# Mutating a minibinder against a streptococcal DUF1801 protein

The target was a DUF1801 domain-containing protein from an unclassified Streptococcus.

Target sequence: MAENKFAPTGQAVEEVFQSIKSVKKQADADLLLELYTSISQENPLVWYPGIIGFGETEYRLDSGRTGLTPRLAFAPRQTTFCLYFDPSFLEEQVSLLNSLGKYKTGKGCVYINKLADIDLDVLQELLKQSL

Starting binder sequence: SLLDILSVEEEEDFEQLESYLHEFVDNKNDEKALKRILRQIEDFLVETAKRNGKDEERIREAFSNVSSDEERKQFLQELVDAFADLFFAFIRSQ

A model of the two together, with the target as the first chain:
Amino acid sequence: MAENKFAPTGQAVEEVFQSIKSVKKQADADLLLELYTSISQENPLVWYPGIIGFGETEYRLDSGRTGLTPRLAFAPRQTTFCLYFDPSFLEEQVSLLNSLGKYKTGKGCVYINKLADIDLDVLQELLKQSL
Amino acid sequence: SLLDILSVEEEEDFEQLESYLHEFVDNKNDEKALKRILRQIEDFLVETAKRNGKDEERIREAFSNVSSDEERKQFLQELVDAFADLFFAFIRSQ
């Protein structure tokens, strides 16, 4: 079985952020970093692939495979930010998500184009409740 | 989007896809390796889609649109990102 690389890499957060060409997106990334740090009370670590993770928790699969996953995480992607949440938590948060602003959802992610599209107080509440 | 063509649902299939993507990460600057890895992933995803009753032709079409070395690298990087999103959802739904 191949080694699981979904783990902290030792890469600096600044290295991940250096690939961001837009000044506005870089400012958004810095603000997310501060918000997630404040809420989680954890130092950010880079997780493969380019995920900014805060805290750690263990997962266990039916096969008995175990590993670590960050408790809170986001990733600056090419055209969006991916904000990670548990799928079941997102299903429970219809009211807060309706107040969040302009976003798209995936199976465990809220995708936003920029922070100006969302209400940061609502995001803060979502993050606090997801802990 | 790439999330629409990834029909991976079983732990073993996530592990196999993960293995291919680790090989890409380890060989990012090897053009010959990237072509081989892309073909392996395409064939794997087509076989997975066939097993799950999903649209095989959409997968072939998405991979056929990738023709330059830079496009291959970018496409593989997008696959890595999409895999991470799906895998995060899979492990957090357990």
């Amino acid at each position: 079985m191949a080694e699981n690389k979904f783990a902290p890499t030792g890469q600096a957060v600044e290295e991940v952020f250096q690939s961001i060409k837009s000044v506005k997106k870089q400012a958004d990334a810095d603000l997310l970093l501060e918000l997630y740090t404040s809420i989680s009370q954890e130092n950010p670590l880079v997780w493969y692939p380019g995920i900014i993770g805060f805290g750690e928790t263990e997962y266990r699969l039916d096969s008995g495979r175990t590993g670590l996953t960050p408790r809170l995480a986001f990733a600056p992607r090419q055209t969006t930010f991916c904000l990670y949440f548990d799928p079941s938590f997102l299903e429970e948060q219809v009211s807060l998500l309706n107040s969040l602003g302009k976003y798209k959802t995936g199976k465990g992610c809220v995708y936003i184009n920029k922070l100006a599209d969302i209400d940061l107080d609502v995001l803060q509440e979502l993050l606090k409740q997801s802990l | 989007s790439l999330l629409d063509i990834l029909s991976v649902e079983e732990e073993e299939d996530f592990e196999q896809l993960e293995s291919y993507l680790h090989e890409f990460v380890d060989n990012k600057n090897d053009e010959k390796a990237l072509k081989r890895i892309l073909r392996q992933i395409e064939d794997f995803l087509v076989e997975t889609a066939k097993r799950n009753g999903k649209d095989e032709e959409r997968i072939r079409e998405a991979f056929s649109n990738v023709s330059s070395d830079e496009e291959r690298k970018q496409f593989l990087q997008e696959l890595v990102d999409a895999f991470a999103d799906l895998f995060f959802a899979f492990i957090r739904s357990q």

Nothing here was measured in the lab; the structures and binding effects are all computational predictions.

## 1. L86R and A89L

Binder residues L86 and A89, in helix 4, both rested against target K107. Mutating them together was predicted to be deleterious, so the starting binder remained the parent sequence.

R86 found no stable partner, while L89 touched target K107 and P87. A positive charge near a lysine may have been unfavorable, though the added bulk at 89 could also have contributed.

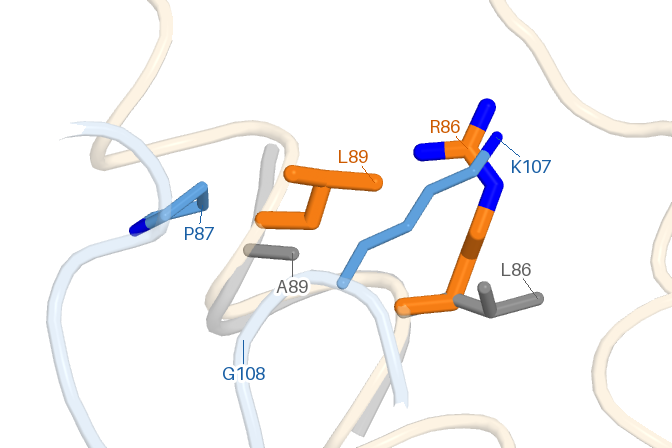
L86R and A89L near target P87, K107 and G108, with old side chains in gray, new ones in orange and target residues in blue. Only one of the repeated predictions is pictured each time, with dashes for its possible hydrogen bonds; the discussion ignores those that don't recur across predictions.

## 2. R92M

In helix 4, binder R92 formed a salt bridge with target D86, hydrogen-bonded to the P70 backbone and touched T69. The predicted effect of methionine was deleterious, and it was dropped.

M92 lay against target D86 and P87 without either polar interaction. This suggests that the site rewards arginine's charged, hydrogen-donating tip more than length alone.

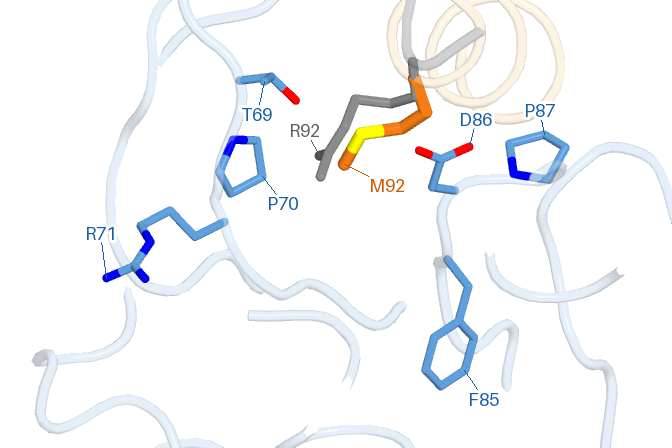
R92M beside target T69, P70, D86 and P87.

## 3. L6I and E15D

Binder L6, in a loop, had no lasting target contact, and E15, in helix 1, paired with target R65. This design was predicted to be beneficial and became the parent sequence.

I6 also stayed off the interface. D15 kept the R65 salt bridge and added one to target K5, while binder E11 paired with R65 and E18 hydrogen-bonded to target Y48. Better charge pairing is a plausible explanation, although neither mutation was tried alone.

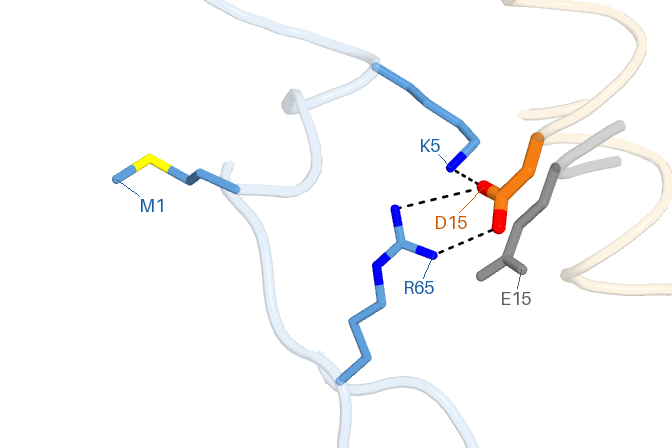
E15D with target K5 and R65.

## 4. F87R and F88W

These helix 4 phenylalanines both touched target F6, with F87 also reaching K5 and Y59, and F88 reaching Y84 and F85. The pair of mutations was predicted to be beneficial, and both were carried forward.

R87 kept only the F6 contact. W88 nestled among target P70, A73, Y84, F85 and G108 and hydrogen-bonded to the F85 backbone. Indole offers a larger surface than phenyl, plus an NH donor, which probably suits this pocket, though the gain belongs to the pair.

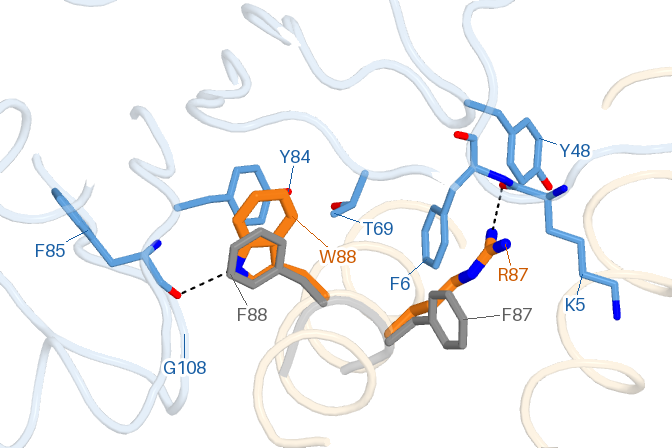
F87R and F88W among target K5, F6, Y84, F85 and G108.

## 5. E11L and A89V

Binder E11, in helix 1, touched target L61, hydrogen-bonded to S63 and paired with R65; A89 sat against target K107. The prediction was deleterious, leaving the parent sequence unchanged.

L11 lost steady contact with the target. V89 added target P87, but binder R92 lost its salt bridge to D86. The missing polar interactions likely outweighed the extra packing.

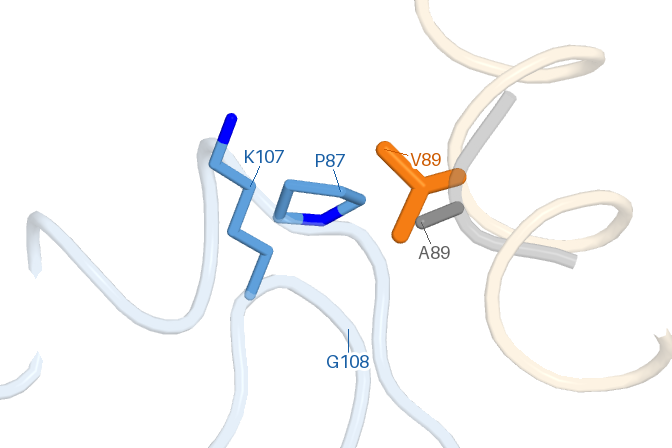
A89V next to target P87, K107 and G108.

## 6. W88M and I91Y

Binder W88 occupied the pocket by target F85, and I91, a turn further along, touched target F6 and Y59. These mutations were predicted to be deleterious and were discarded.

M88 contacted target F6, I51, P70 and Y84 but lacked the backbone hydrogen bond. Y91 kept its neighbors and added target T69. Losing the indole seems the likelier cost, though this design did not isolate it.

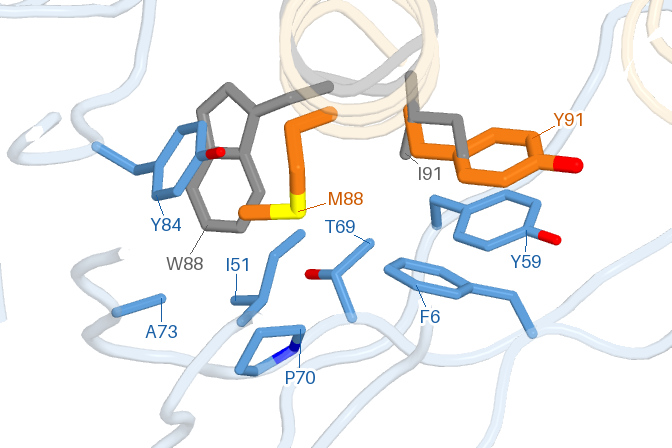
W88M and I91Y with target F6, I51, Y59, T69, P70 and Y84.

## 7. A89G and I91H

In the parent sequence, A89 met target K107, and I91 met F6 and Y59. The predicted effect was neutral, and neither mutation was kept.

G89 only grazed target P87 and K107, and H91 retained just Y59. Both positions appeared to tolerate lighter packing, unless opposing effects cancelled.

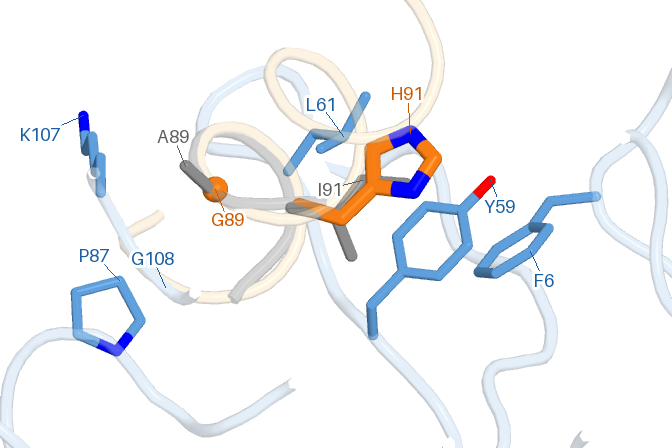
A89G and I91H near target F6, Y59, P87 and K107.

## 8. E18Q and D85W

Binder E18, in helix 1, lay against target K5 and Y48. D85, in helix 4, hydrogen-bonded to target Y84 and Y111, paired with R77 and touched C109. The design was predicted to be strongly deleterious and was set aside.

Q18 shifted to target N4. W85 touched target Y84, G106, K107 and C109 and bonded to the K107 backbone, but the salt bridge and both tyrosine hydrogen bonds disappeared. A bulky ring probably could not replace that carboxylate network.

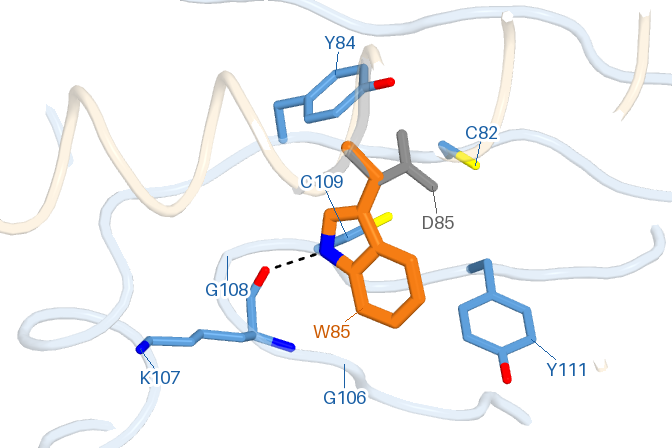
D85W among target Y84, K107, C109 and Y111.

## 9. W88L and R92Y

Binder W88 hydrogen-bonded to the target F85 backbone, while R92 engaged T69, P70 and D86. Replacing both gave a strongly deleterious prediction, so the parent sequence stood.

L88 reached only target F6 and Y84. Y92 lay against F85, D86 and P87 without arginine's polar bonds. Two neighboring anchors were probably weakened at once.

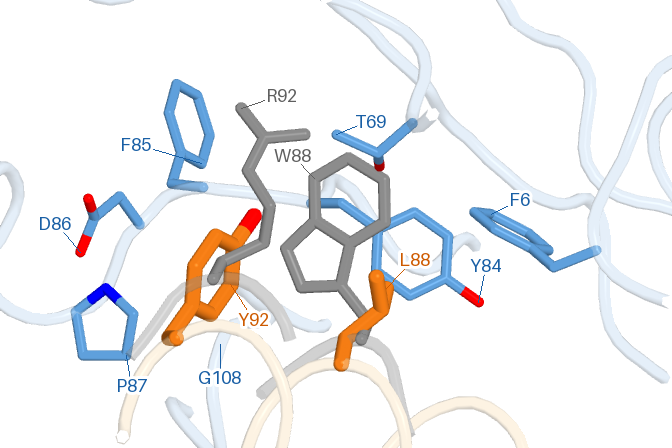
W88L and R92Y with target F6, Y84, F85, D86 and P87.

## 10. Q74N and R87W

In helix 4, binder Q74 hydrogen-bonded to target Q78, and R87 touched target F6. This combination was predicted to be neutral and was not retained.

N74 lost the hydrogen bond, while W87 touched target F6 and Y59. Either both changes mattered little, or the added packing offset the lost bond.

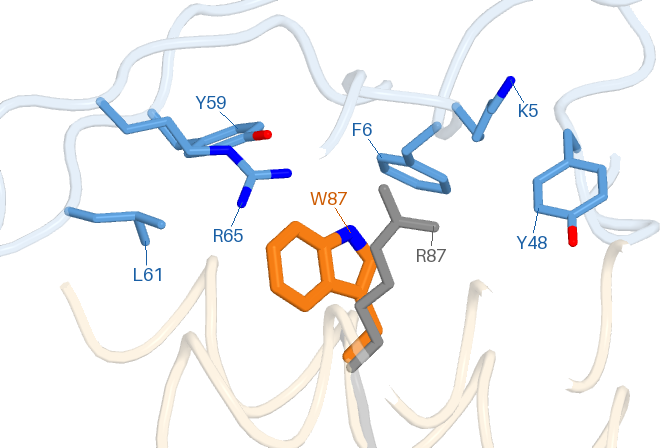
R87W near target F6, Y59 and R65.

## 11. E11P and W88I

Binder E11 engaged target L61, S63 and R65, and W88 filled its pocket. The computed effect was strongly deleterious, and both mutations were rejected.

P11 kept only target L61, and I88 only Y84. Isoleucine likely underfilled the pocket, while proline removed a charge and may have disturbed helix 1.

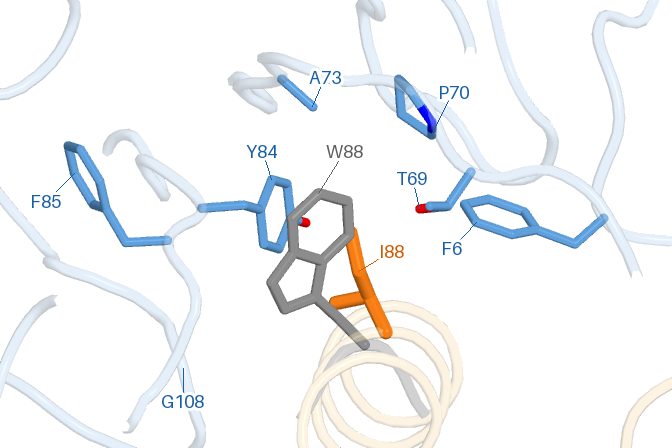
W88I surrounded by target P70, A73, Y84, F85 and G108.

## 12. H22N

Binder H22, in helix 1, leaned on target Y48. Asparagine was predicted to be beneficial and joined the parent sequence.

N22 hydrogen-bonded to the target E3 backbone and touched K5. Nearby, binder V25 met target Y48 and D26 paired with K5, although D85 lost its salt bridge to R77. The smaller amide may have let helix 1 settle better against the target's N-terminal loop.

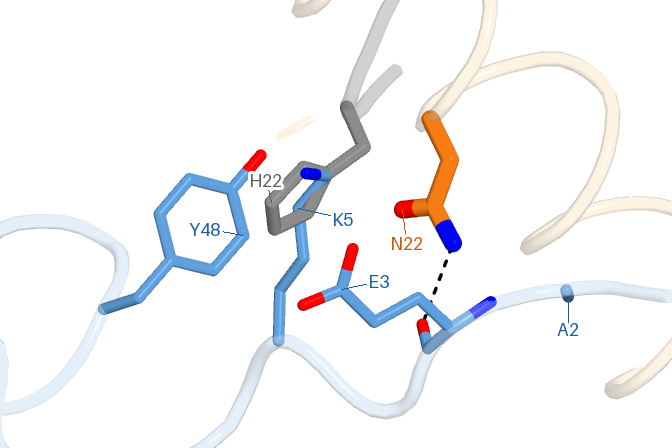
H22N beside target A2, E3, K5 and Y48.

## 13. D85I

Binder D85 still hydrogen-bonded to target Y84 and Y111. This single mutation was predicted to be strongly deleterious, so aspartate stayed.

I85 touched both tyrosines and target K107 but could not accept their hydrogen bonds. Since the parent sequence already lacked the R77 salt bridge, those hydrogen bonds were probably the aspartate's main contribution.

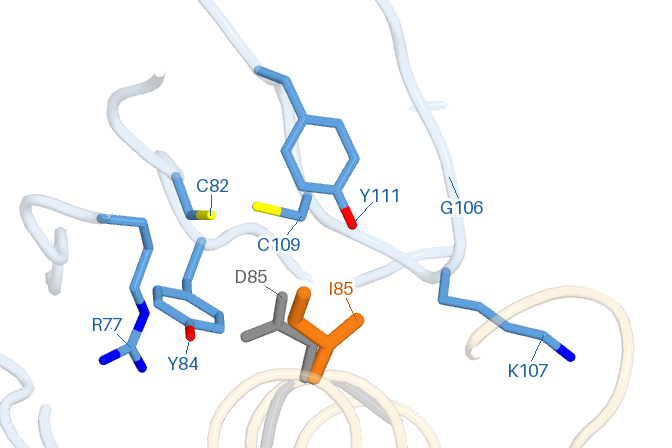
D85I with target R77, Y84, K107 and Y111.

## 14. D85Y and Q94Y

Binder D85 bridged the two target tyrosines, and Q94, in the terminal loop, touched target L61. The prediction was strongly deleterious, and the design was dropped.

The complex could not be modelled reliably, so contacts cannot explain the result. It was nevertheless consistent with the other replacements of D85.

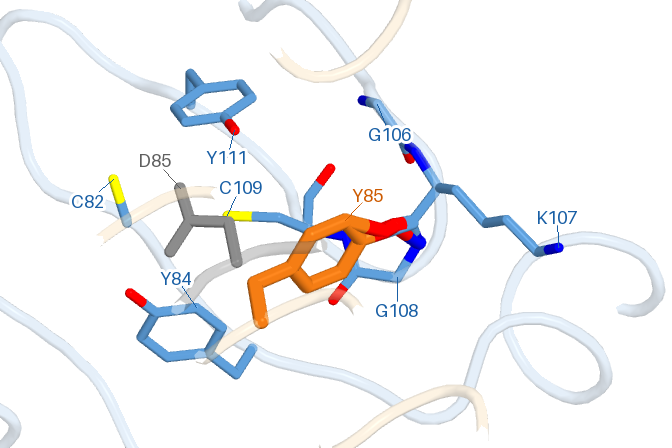
D85Y near target Y84, C109 and Y111.

## 15. E11P and I91M

Binder E11 contacted target L61, S63 and R65, while I91 touched Y59. Together the mutations were predicted to be deleterious, and neither was adopted.

P11 had no stable target contact, whereas M91 added target F6 and T69. Every design lacking E11 fared worse, which hints that its polar bonds mattered, but each carried a second mutation.

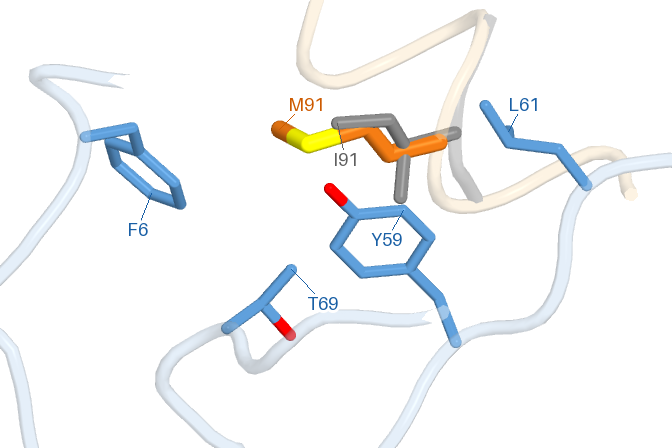
I91M among target F6, Y59, L61 and T69.

## 16. R87V

Binder R87 now sat close to target R65, a potentially repulsive pairing. Valine was predicted to be deleterious, so arginine remained.

V87 touched target F6, and binder V25 lost contact with Y48. The contacts do not clearly explain why removing the like charge failed to help.

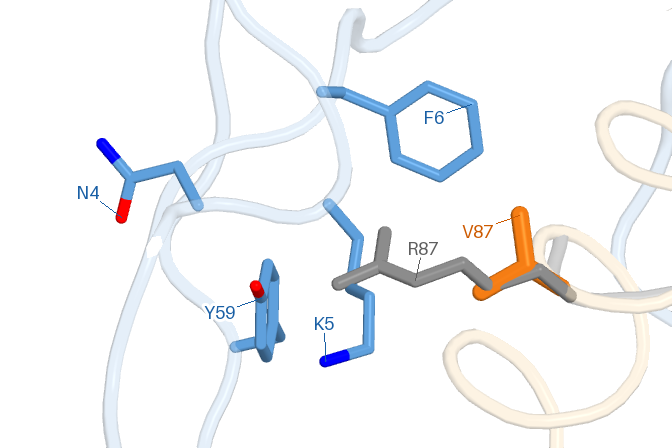
R87V near target N4, K5, F6 and Y59.

## The best design and what the predictions favor

The best sequence came from design 12 and carried L6I, E15D, H22N, F87R and F88W. It was predicted to be far better than the starting binder, with a confidently modelled interface.

Final binder sequence: SLLDIISVEEEEDFDQLESYLNEFVDNKNDEKALKRILRQIEDFLVETAKRNGKDEERIREAFSNVSSDEERKQFLQELVDAFADLRWAFIRSQ

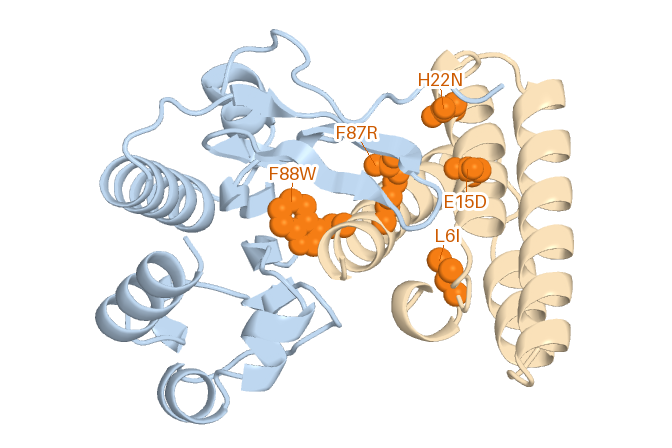
The final complex, with the target in pale blue, the binder in pale orange and the mutated side chains as orange spheres.

The predictions favor three anchors on binder helix 4: a small carboxylate at 85 for target Y84 and Y111, tryptophan at 88 to fill the pocket and bond to the F85 backbone, and arginine at 92 for T69, P70 and D86. On helix 1, they favor acids at 11, 15 and 26 facing target R65 and K5, and a small amide at 22 for the E3 backbone.

Binder positions 87, 89 and 91 appeared more tolerant, although valine at 87 and both designs that enlarged A89 fared worse. The main things to avoid are smaller aliphatic residues at 88 and hydrophobic or aromatic replacements for the charged anchors, even when they add packing.